# Minibinder design against a Methanocella DUF473 protein

The surface covered by the binder ran from a short target helix to neighbouring strands on one side and a loop on the other. The target was a DUF473 domain-containing protein from Methanocella, possibly a single domain of it.

Target sequence: MRLVALTGLSRDALNELSRRRVRTFEFHSANNVLAFSELSAGDRVFLVDASPSDLAPGLCGCIATIKAFDTRMQHVFFSSPGQSEEVESMSARAQLSFYSLGKIKSIERVGLYEPIHVEVIEVTYCEAR

Starting binder, 78 residues: PPNKPVSEMSLAEIAALIRSFKPRMRRFPEAVLNGPDESLANFFLELFSGVPLTKAQRRAVRRDVKKLIREIRRELRQ

Folding the sequences together gives this model.
Amino acid sequence: MRLVALTGLSRDALNELSRRRVRTFEFHSANNVLAFSELSAGDRVFLVDASPSDLAPGLCGCIATIKAFDTRMQHVFFSSPGQSEEVESMSARAQLSFYSLGKIKSIERVGLYEPIHVEVIEVTYCEAR
Amino acid sequence: PPNKPVSEMSLAEIAALIRSFKPRMRRFPEAVLNGPDESLANFFLELFSGVPLTKAQRRAVRRDVKKLIREIRRELRQ
Repeated sequence: MRLVALTGLSRDALNELSRRRVRTFEFHSANNVLAFSELSAGDRVFLVDASPSDLAPGLCGCIATIKAFDTRMQHVFFSSPGQSEEVESMSARAQLSFYSLGKIKSIERVGLYEPIHVEVIEVTYCEAR
Repeated sequence: PPNKPVSEMSLAEIAALIRSFKPRMRRFPEAVLNGPDESLANFFLELFSGVPLTKAQRRAVRRDVKKLIREIRRELRQ
């Protein structure tokens, strides 16, 4: 199945989703937030703990259904040694329902500033390669 | 779709890229579209800044995003 990829998630968050079946996620990276411009409640997405550049066939993640989401402006804090910055930017908050584990079969990258699509297959287990 | 980063674009190419986002920006929630122009400009600056941008490039992004947002707001009021 062909899904929009949401990237950079923690493995612990993905494990919690599969165990608890429903979890609310907050997305702050511009790449993930932009993906929500293509999405609606009821759509399925692929969640993975790799960065956009590290996506590769064989990576395992979660297929989830969007139950609800909202996009809003939110303060984002950047910290560095001796400096901190506060910037207001767009974020997305989504309630996701676990559907299945999935494995990436292929990756479609239309452009540098476009949502990434993946062809995934459902799997019962995620094994080390 | 562009196959080079904004850091490598001319100001004209930046303007064209930003205009290509118009259909997707029209789908943003009304609360976002009617929010502060600077906040949407910051979103696009984050999206485009995988490689750091020059002052001129950053200024162009801010200007062109704000221009596009105002255009979308005008059209949605019709």

On the target, the helix contributed Ala30, Leu34 and Ser37, the strands Thr71, Met73, Glu88 and Met90, and the loop Leu112, Tyr113 and Glu114. All structures and binding effects here are model predictions, and experiments might show otherwise. Each variant was made from, and compared with, the best design up to that point, called the parent sequence.

## 1. Arg24→Glu and Pro29→Val

Binder Arg24 formed a salt bridge with target Glu114 and a hydrogen bond to the Tyr113 backbone, while binder Pro29 rested on target Thr71. Together, the edits were predicted to impair binding severely and were dropped. The variant could not be placed reliably on the target. Charge repulsion from Glu114 was a plausible cause, though losing the rigid proline may also have mattered.

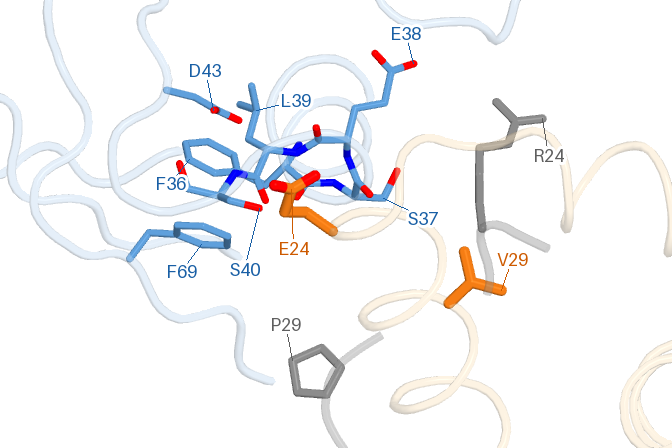
Arg24→Glu and Pro29→Val overlaid on the parent's pose near target Ser37, Glu38 and Phe69, with old side chains gray, new ones orange and target residues blue. In every panel, a dashed line is a polar contact in that particular model; the discussion ignores those that don't recur across predictions.

## 2. Leu17→Met and Arg24→Leu

Binder Leu17 lay against target Tyr113, beside the polar contacts made by binder Arg24. Predicted binding went down, and the parent sequence stayed. Met17 only grazed Tyr113, and Leu24 leaned on target Glu38 but could form neither a salt bridge nor a side-chain hydrogen bond. Either loss could explain the decline.

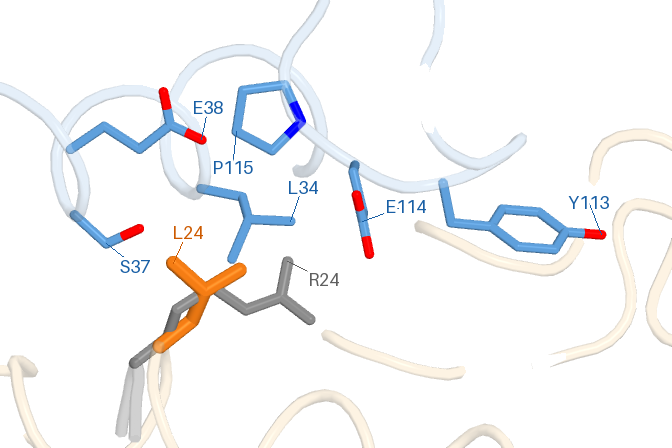
Arg24→Leu near target Glu38, Tyr113 and Glu114.

## 3. Ala31→Val

Ala31, in the binder's second helix, had no lasting contact with the target. With valine in place, modelled binding was stronger, and this variant became the parent sequence. Val31 reached target Thr71, Arg72, Met73 and Met90, partly taking over from binder Val32, while binder Phe28 gained target Phe36, Ser37 and Thr71. The larger nonpolar side chain likely fitted the strand surface more closely.

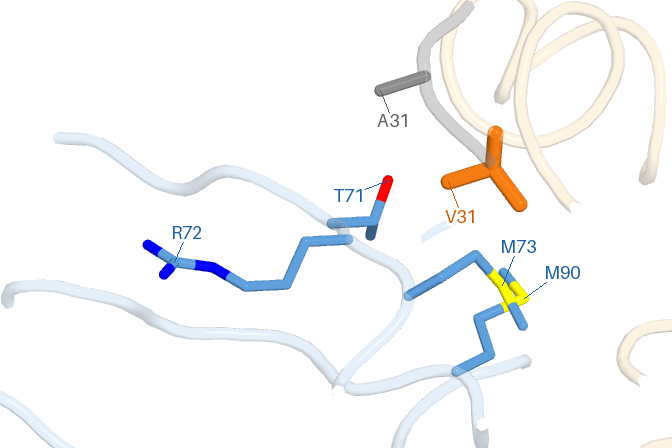
Ala31→Val beside target Thr71, Arg72, Met73 and Met90, with the old binder overlaid on the new pose.

## 4. Val6→Arg and Leu40→Gly

Binder Val6 sat against target Tyr113 and hydrogen-bonded to it through its own backbone, while binder Leu40 brushed target Met73. The pair yielded a binder expected to grip far less firmly, and it was set aside. No dependable pose emerged. A long, charged side chain may have suited the tyrosine site poorly, or glycine may have loosened the third helix.

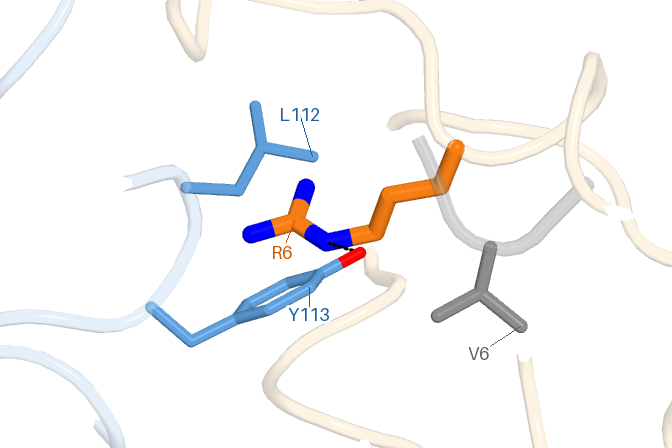
Val6→Arg near target Leu112 and Tyr113.

## 5. Lys4→Ala and Phe48→Tyr

Binder Lys4 skimmed target Leu112 and Tyr113, and binder Phe48 pressed against Tyr113. These edits were predicted to weaken binding greatly and were not kept. The binder's position became uncertain. The added hydroxyl may have been hard to accommodate in a nonpolar spot, but its effect was not separated from that of Lys4→Ala.

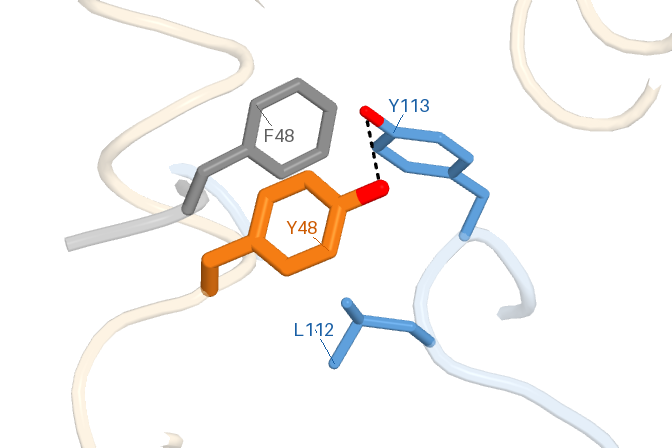
Phe48→Tyr near target Leu112 and Tyr113.

## 6. Phe48→His

This edit replaced only the binder ring at position 48, which packed against target Tyr113. Computed binding fell sharply, so phenylalanine stayed. His48 hardly reached Tyr113, and new contacts with that residue from binder Lys4, Met9 and Phe21 did not compensate. The smaller, more polar ring seemed a poor substitute for hydrophobic packing.

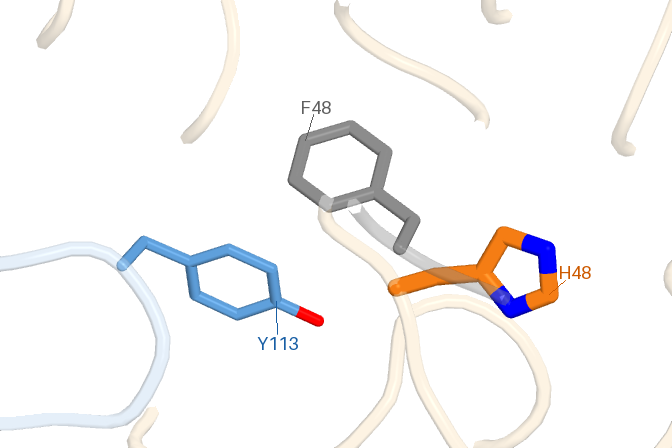
Phe48→His beside target Tyr113.

## 7. Phe21→Ser

Phe21, in the binder's first helix, covered target Leu34. With serine in place, predicted binding was much weaker, and the edit was discarded. Ser21 touched target Tyr113 instead, and binder Arg24 moved onto target Leu34, Ser37 and Glu38. Binder Pro5 and Val6 lost their hold on the target loop, suggesting that the large ring had also supported the surrounding interface.

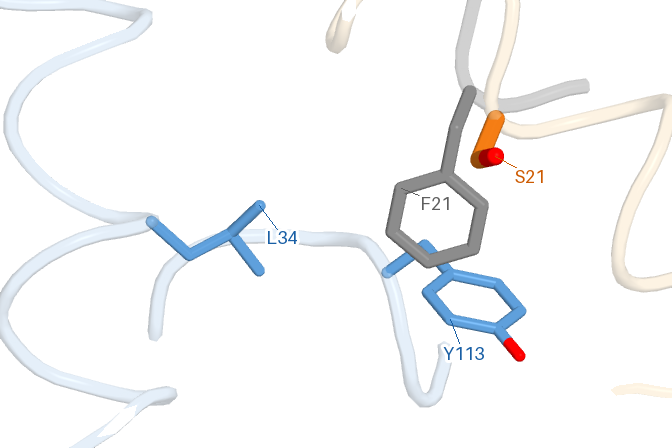
Phe21→Ser near target Leu34 and Tyr113.

## 8. Val6→Trp

Binder Val6 offered target Tyr113 a compact side chain and a backbone hydrogen bond. Tryptophan yielded a far looser modelled grip and was not carried forward. Trp6 kept both interactions, and binder Met9 gained contact with Tyr113 while binder Leu47 lost it. Crowding was possible, but these shifts did not explain so large a drop.

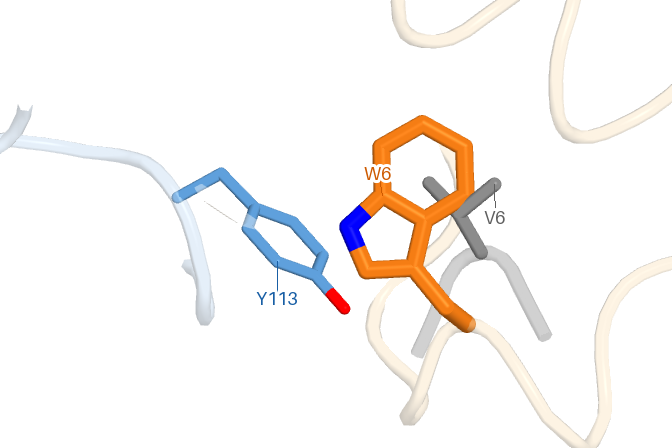
Val6→Trp beside target Tyr113.

## 9. Phe21→Trp and Phe43→Ile

Binder Phe21 and Phe43 both touched target Leu34, and Phe43 also met target Ala30, Val33 and Met90. The combination was expected to harm binding badly, leaving the parent sequence unchanged. There was no trustworthy pose to inspect. Reshaping both side chains may have spoiled the fit around Leu34, though the share due to each was unknown.

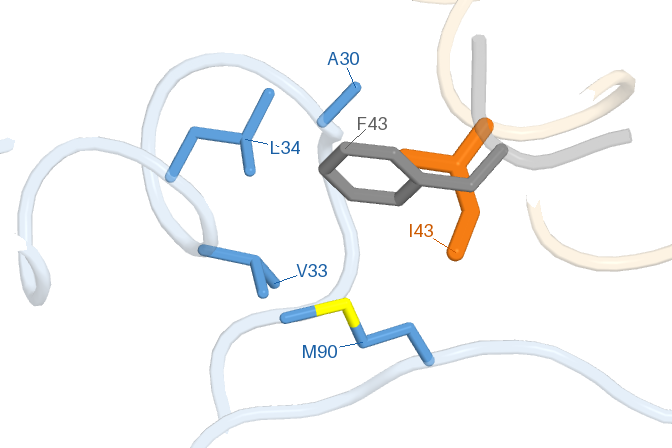
Phe43→Ile near target Ala30, Val33, Leu34 and Met90.

## 10. Phe43→Ala and Phe48→Ile

Binder Phe43 bridged the target helix and Met90, while binder Phe48 met target Tyr113. Expected binding declined, and neither edit was retained. Ala43 lay against target Met73, Glu88 and Ser89 instead, and Ile48 kept the Tyr113 contact and added a backbone hydrogen bond. Binder Phe21 also left target Leu34, so the binder appeared to have shifted and given up packing on the helix.

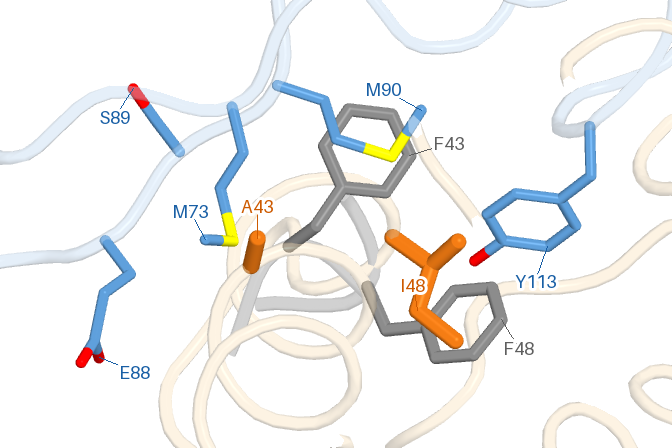
Phe43→Ala and Phe48→Ile near target Met73, Glu88, Met90 and Tyr113, with the old binder overlaid on the new pose.

## 11. Phe43→Ile

Here the binder ring touching target Ala30, Val33, Leu34 and Met90 was changed alone. With isoleucine in place, computed binding was far weaker, and phenylalanine remained. No convincing pose was found, so this edit could by itself account for variant 9. A branched side chain probably could not span the patch as the flat ring did. Why the alanine-containing variant 10 suffered less was unclear.

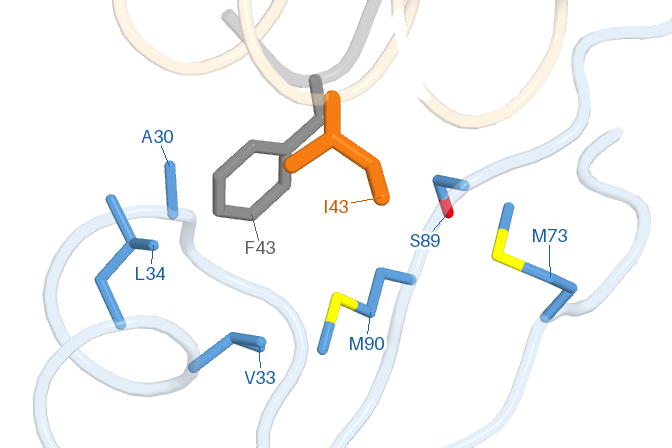
Phe43→Ile among target Ala30, Val33, Leu34, Met73 and Met90.

## 12. Phe28→Leu

Phe28, in a binder loop, touched target Phe36, Ser37, Thr71 and Met90. Leucine gave a binder predicted to hold less firmly, and it was not adopted. Leu28 kept only Met90. Binder Val32 moved onto the target strands, but binder Phe21 lost target Leu34. Leucine apparently lacked the reach to join helix and strands.

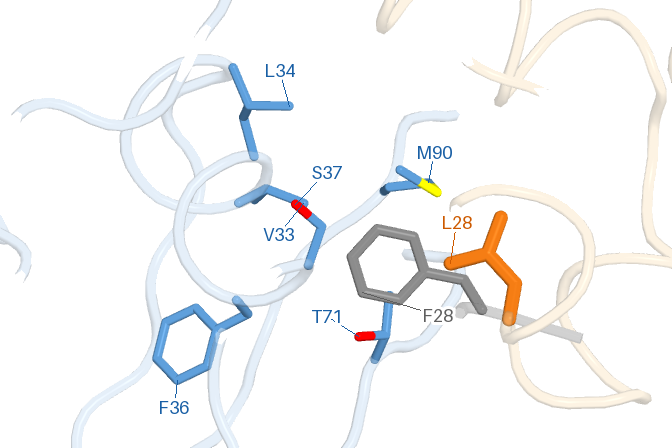
Phe28→Leu near target Phe36, Ser37, Thr71 and Met90.

## 13. Leu40→Phe

Leu40, in the binder's third helix, made only glancing contact with target Met73. The edit was predicted to improve binding and entered the parent sequence. Phe40 settled against Met73, as did binder Ser39, while binder Met25 reached target Met90 and binder Asn42 reached target Val87. Aromatic rings pack well against methionine, and this one likely closed a gap.

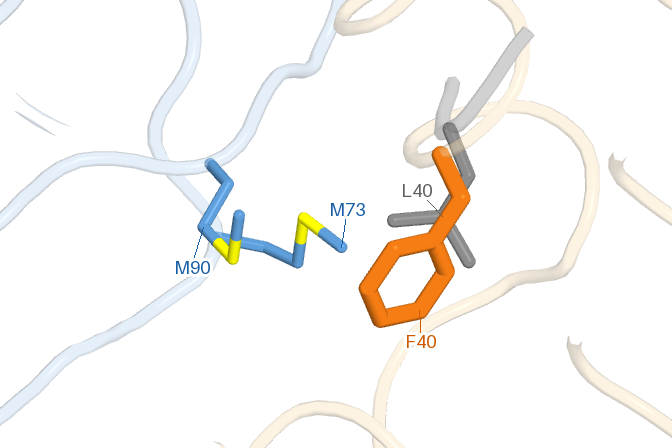
Leu40→Phe beside target Met73 and Met90.

## 14. Leu17→Glu and Phe48→Lys

Binder Leu17 and Phe48 both lay against target Tyr113. Modelled binding dropped steeply, and both original residues stayed. The variant had no well-defined placement. Burying charged groups around the tyrosine would probably be costly, although neither edit was tested alone.

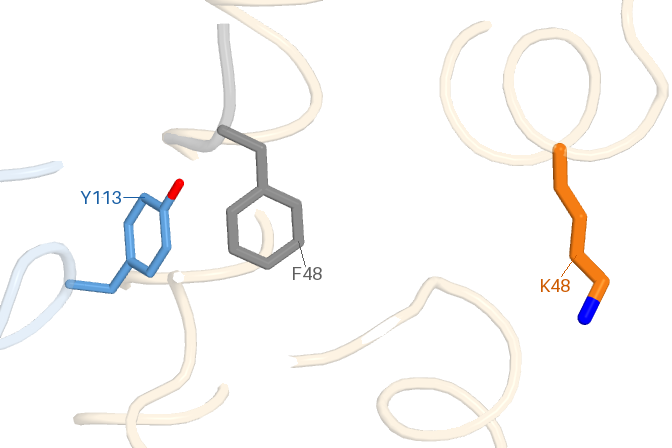
Phe48→Lys near target Tyr113, with the variant overlaid on the parent's pose.

## 15. Arg27→Gly and Asn42→Arg

Binder Arg27 touched target Ser37 and hydrogen-bonded to Ser40 and the Leu39 backbone. Binder Asn42 touched target Val87 and hydrogen-bonded to the Glu88 backbone. With both edits in place, predicted binding was much weaker, and they were dropped. Gly27 made no persistent contact, and Arg42 scarcely met Glu88 despite their opposite charges. Binder Ser39 also lost its bond to Glu88, so missing hydrogen bonds at both sites were a likely cause.

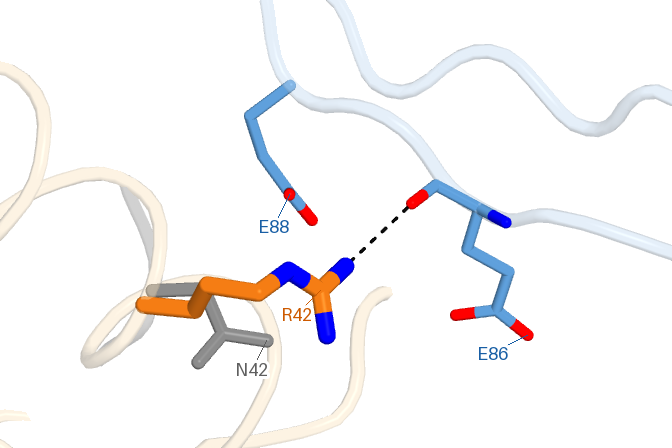
Asn42→Arg near target Glu86 and Glu88, with the old binder overlaid on the new pose.

## 16. Pro1→Asn and Phe21→Tyr

Binder Pro1 touched target Val110, and binder Phe21 covered target Leu34. The pair yielded a firmer predicted grip and was carried forward. Asn1 had no regular partner, but binder Pro2 gained a backbone-to-backbone hydrogen bond with target Leu112. Tyr21 kept Leu34 and hydrogen-bonded to the target Tyr113 backbone, as binder Arg24 gave up its own bond there and gained target Leu34 and Ser37. Either edit could have supplied the benefit.

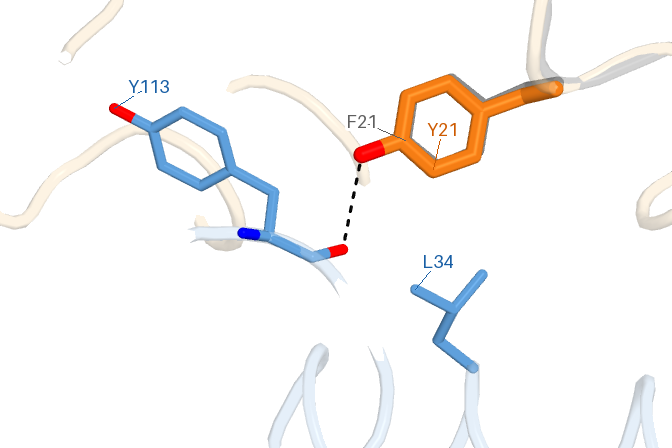
Phe21→Tyr beside target Leu34 and Tyr113.

## What the predictions favored

Variant 16 was the best design overall, combining Pro1→Asn, Phe21→Tyr, Ala31→Val and Leu40→Phe. Its modelled interface was well defined, and its predicted binding was far stronger than that of the starting binder.

Final sequence: NPNKPVSEMSLAEIAALIRSYKPRMRRFPEVVLNGPDESFANFFLELFSGVPLTKAQRRAVRRDVKKLIREIRRELRQ

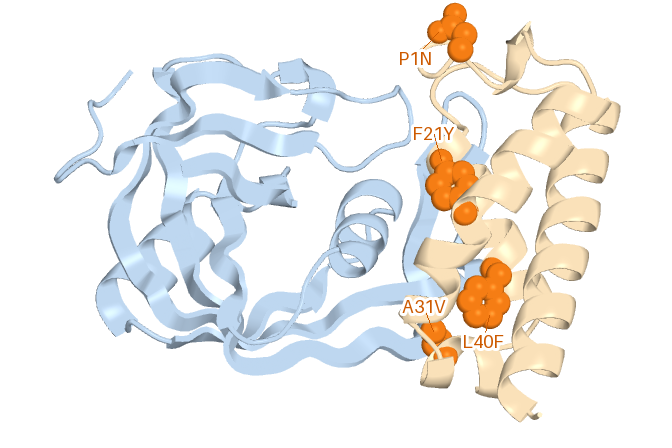
The final complex, with the target pale blue, the binder pale orange and side chains that differ from the start shown as orange spheres.

The predictions favored aromatic cover for the target helix, with binder Phe28 and Phe43 bridging to target Met90 and phenylalanine or tyrosine at binder position 21 over target Leu34. The target strands suited added nonpolar bulk from binder Val31 and Phe40. Target Tyr113 was best surrounded by binder Val6, Leu17 and Phe48.

The favored designs also kept binder Arg24 near target Glu38 and Glu114, Arg27 near target Ser37 and Ser40, and Asn42 at the target Glu88 backbone, though these binder residues were changed only in paired edits. The predictions argued against shrinking the binder's interface aromatics, putting tryptophan at position 6, placing charged or more polar side chains at positions 6, 17 and 48, and removing the polar contacts around the hydrophobic patch.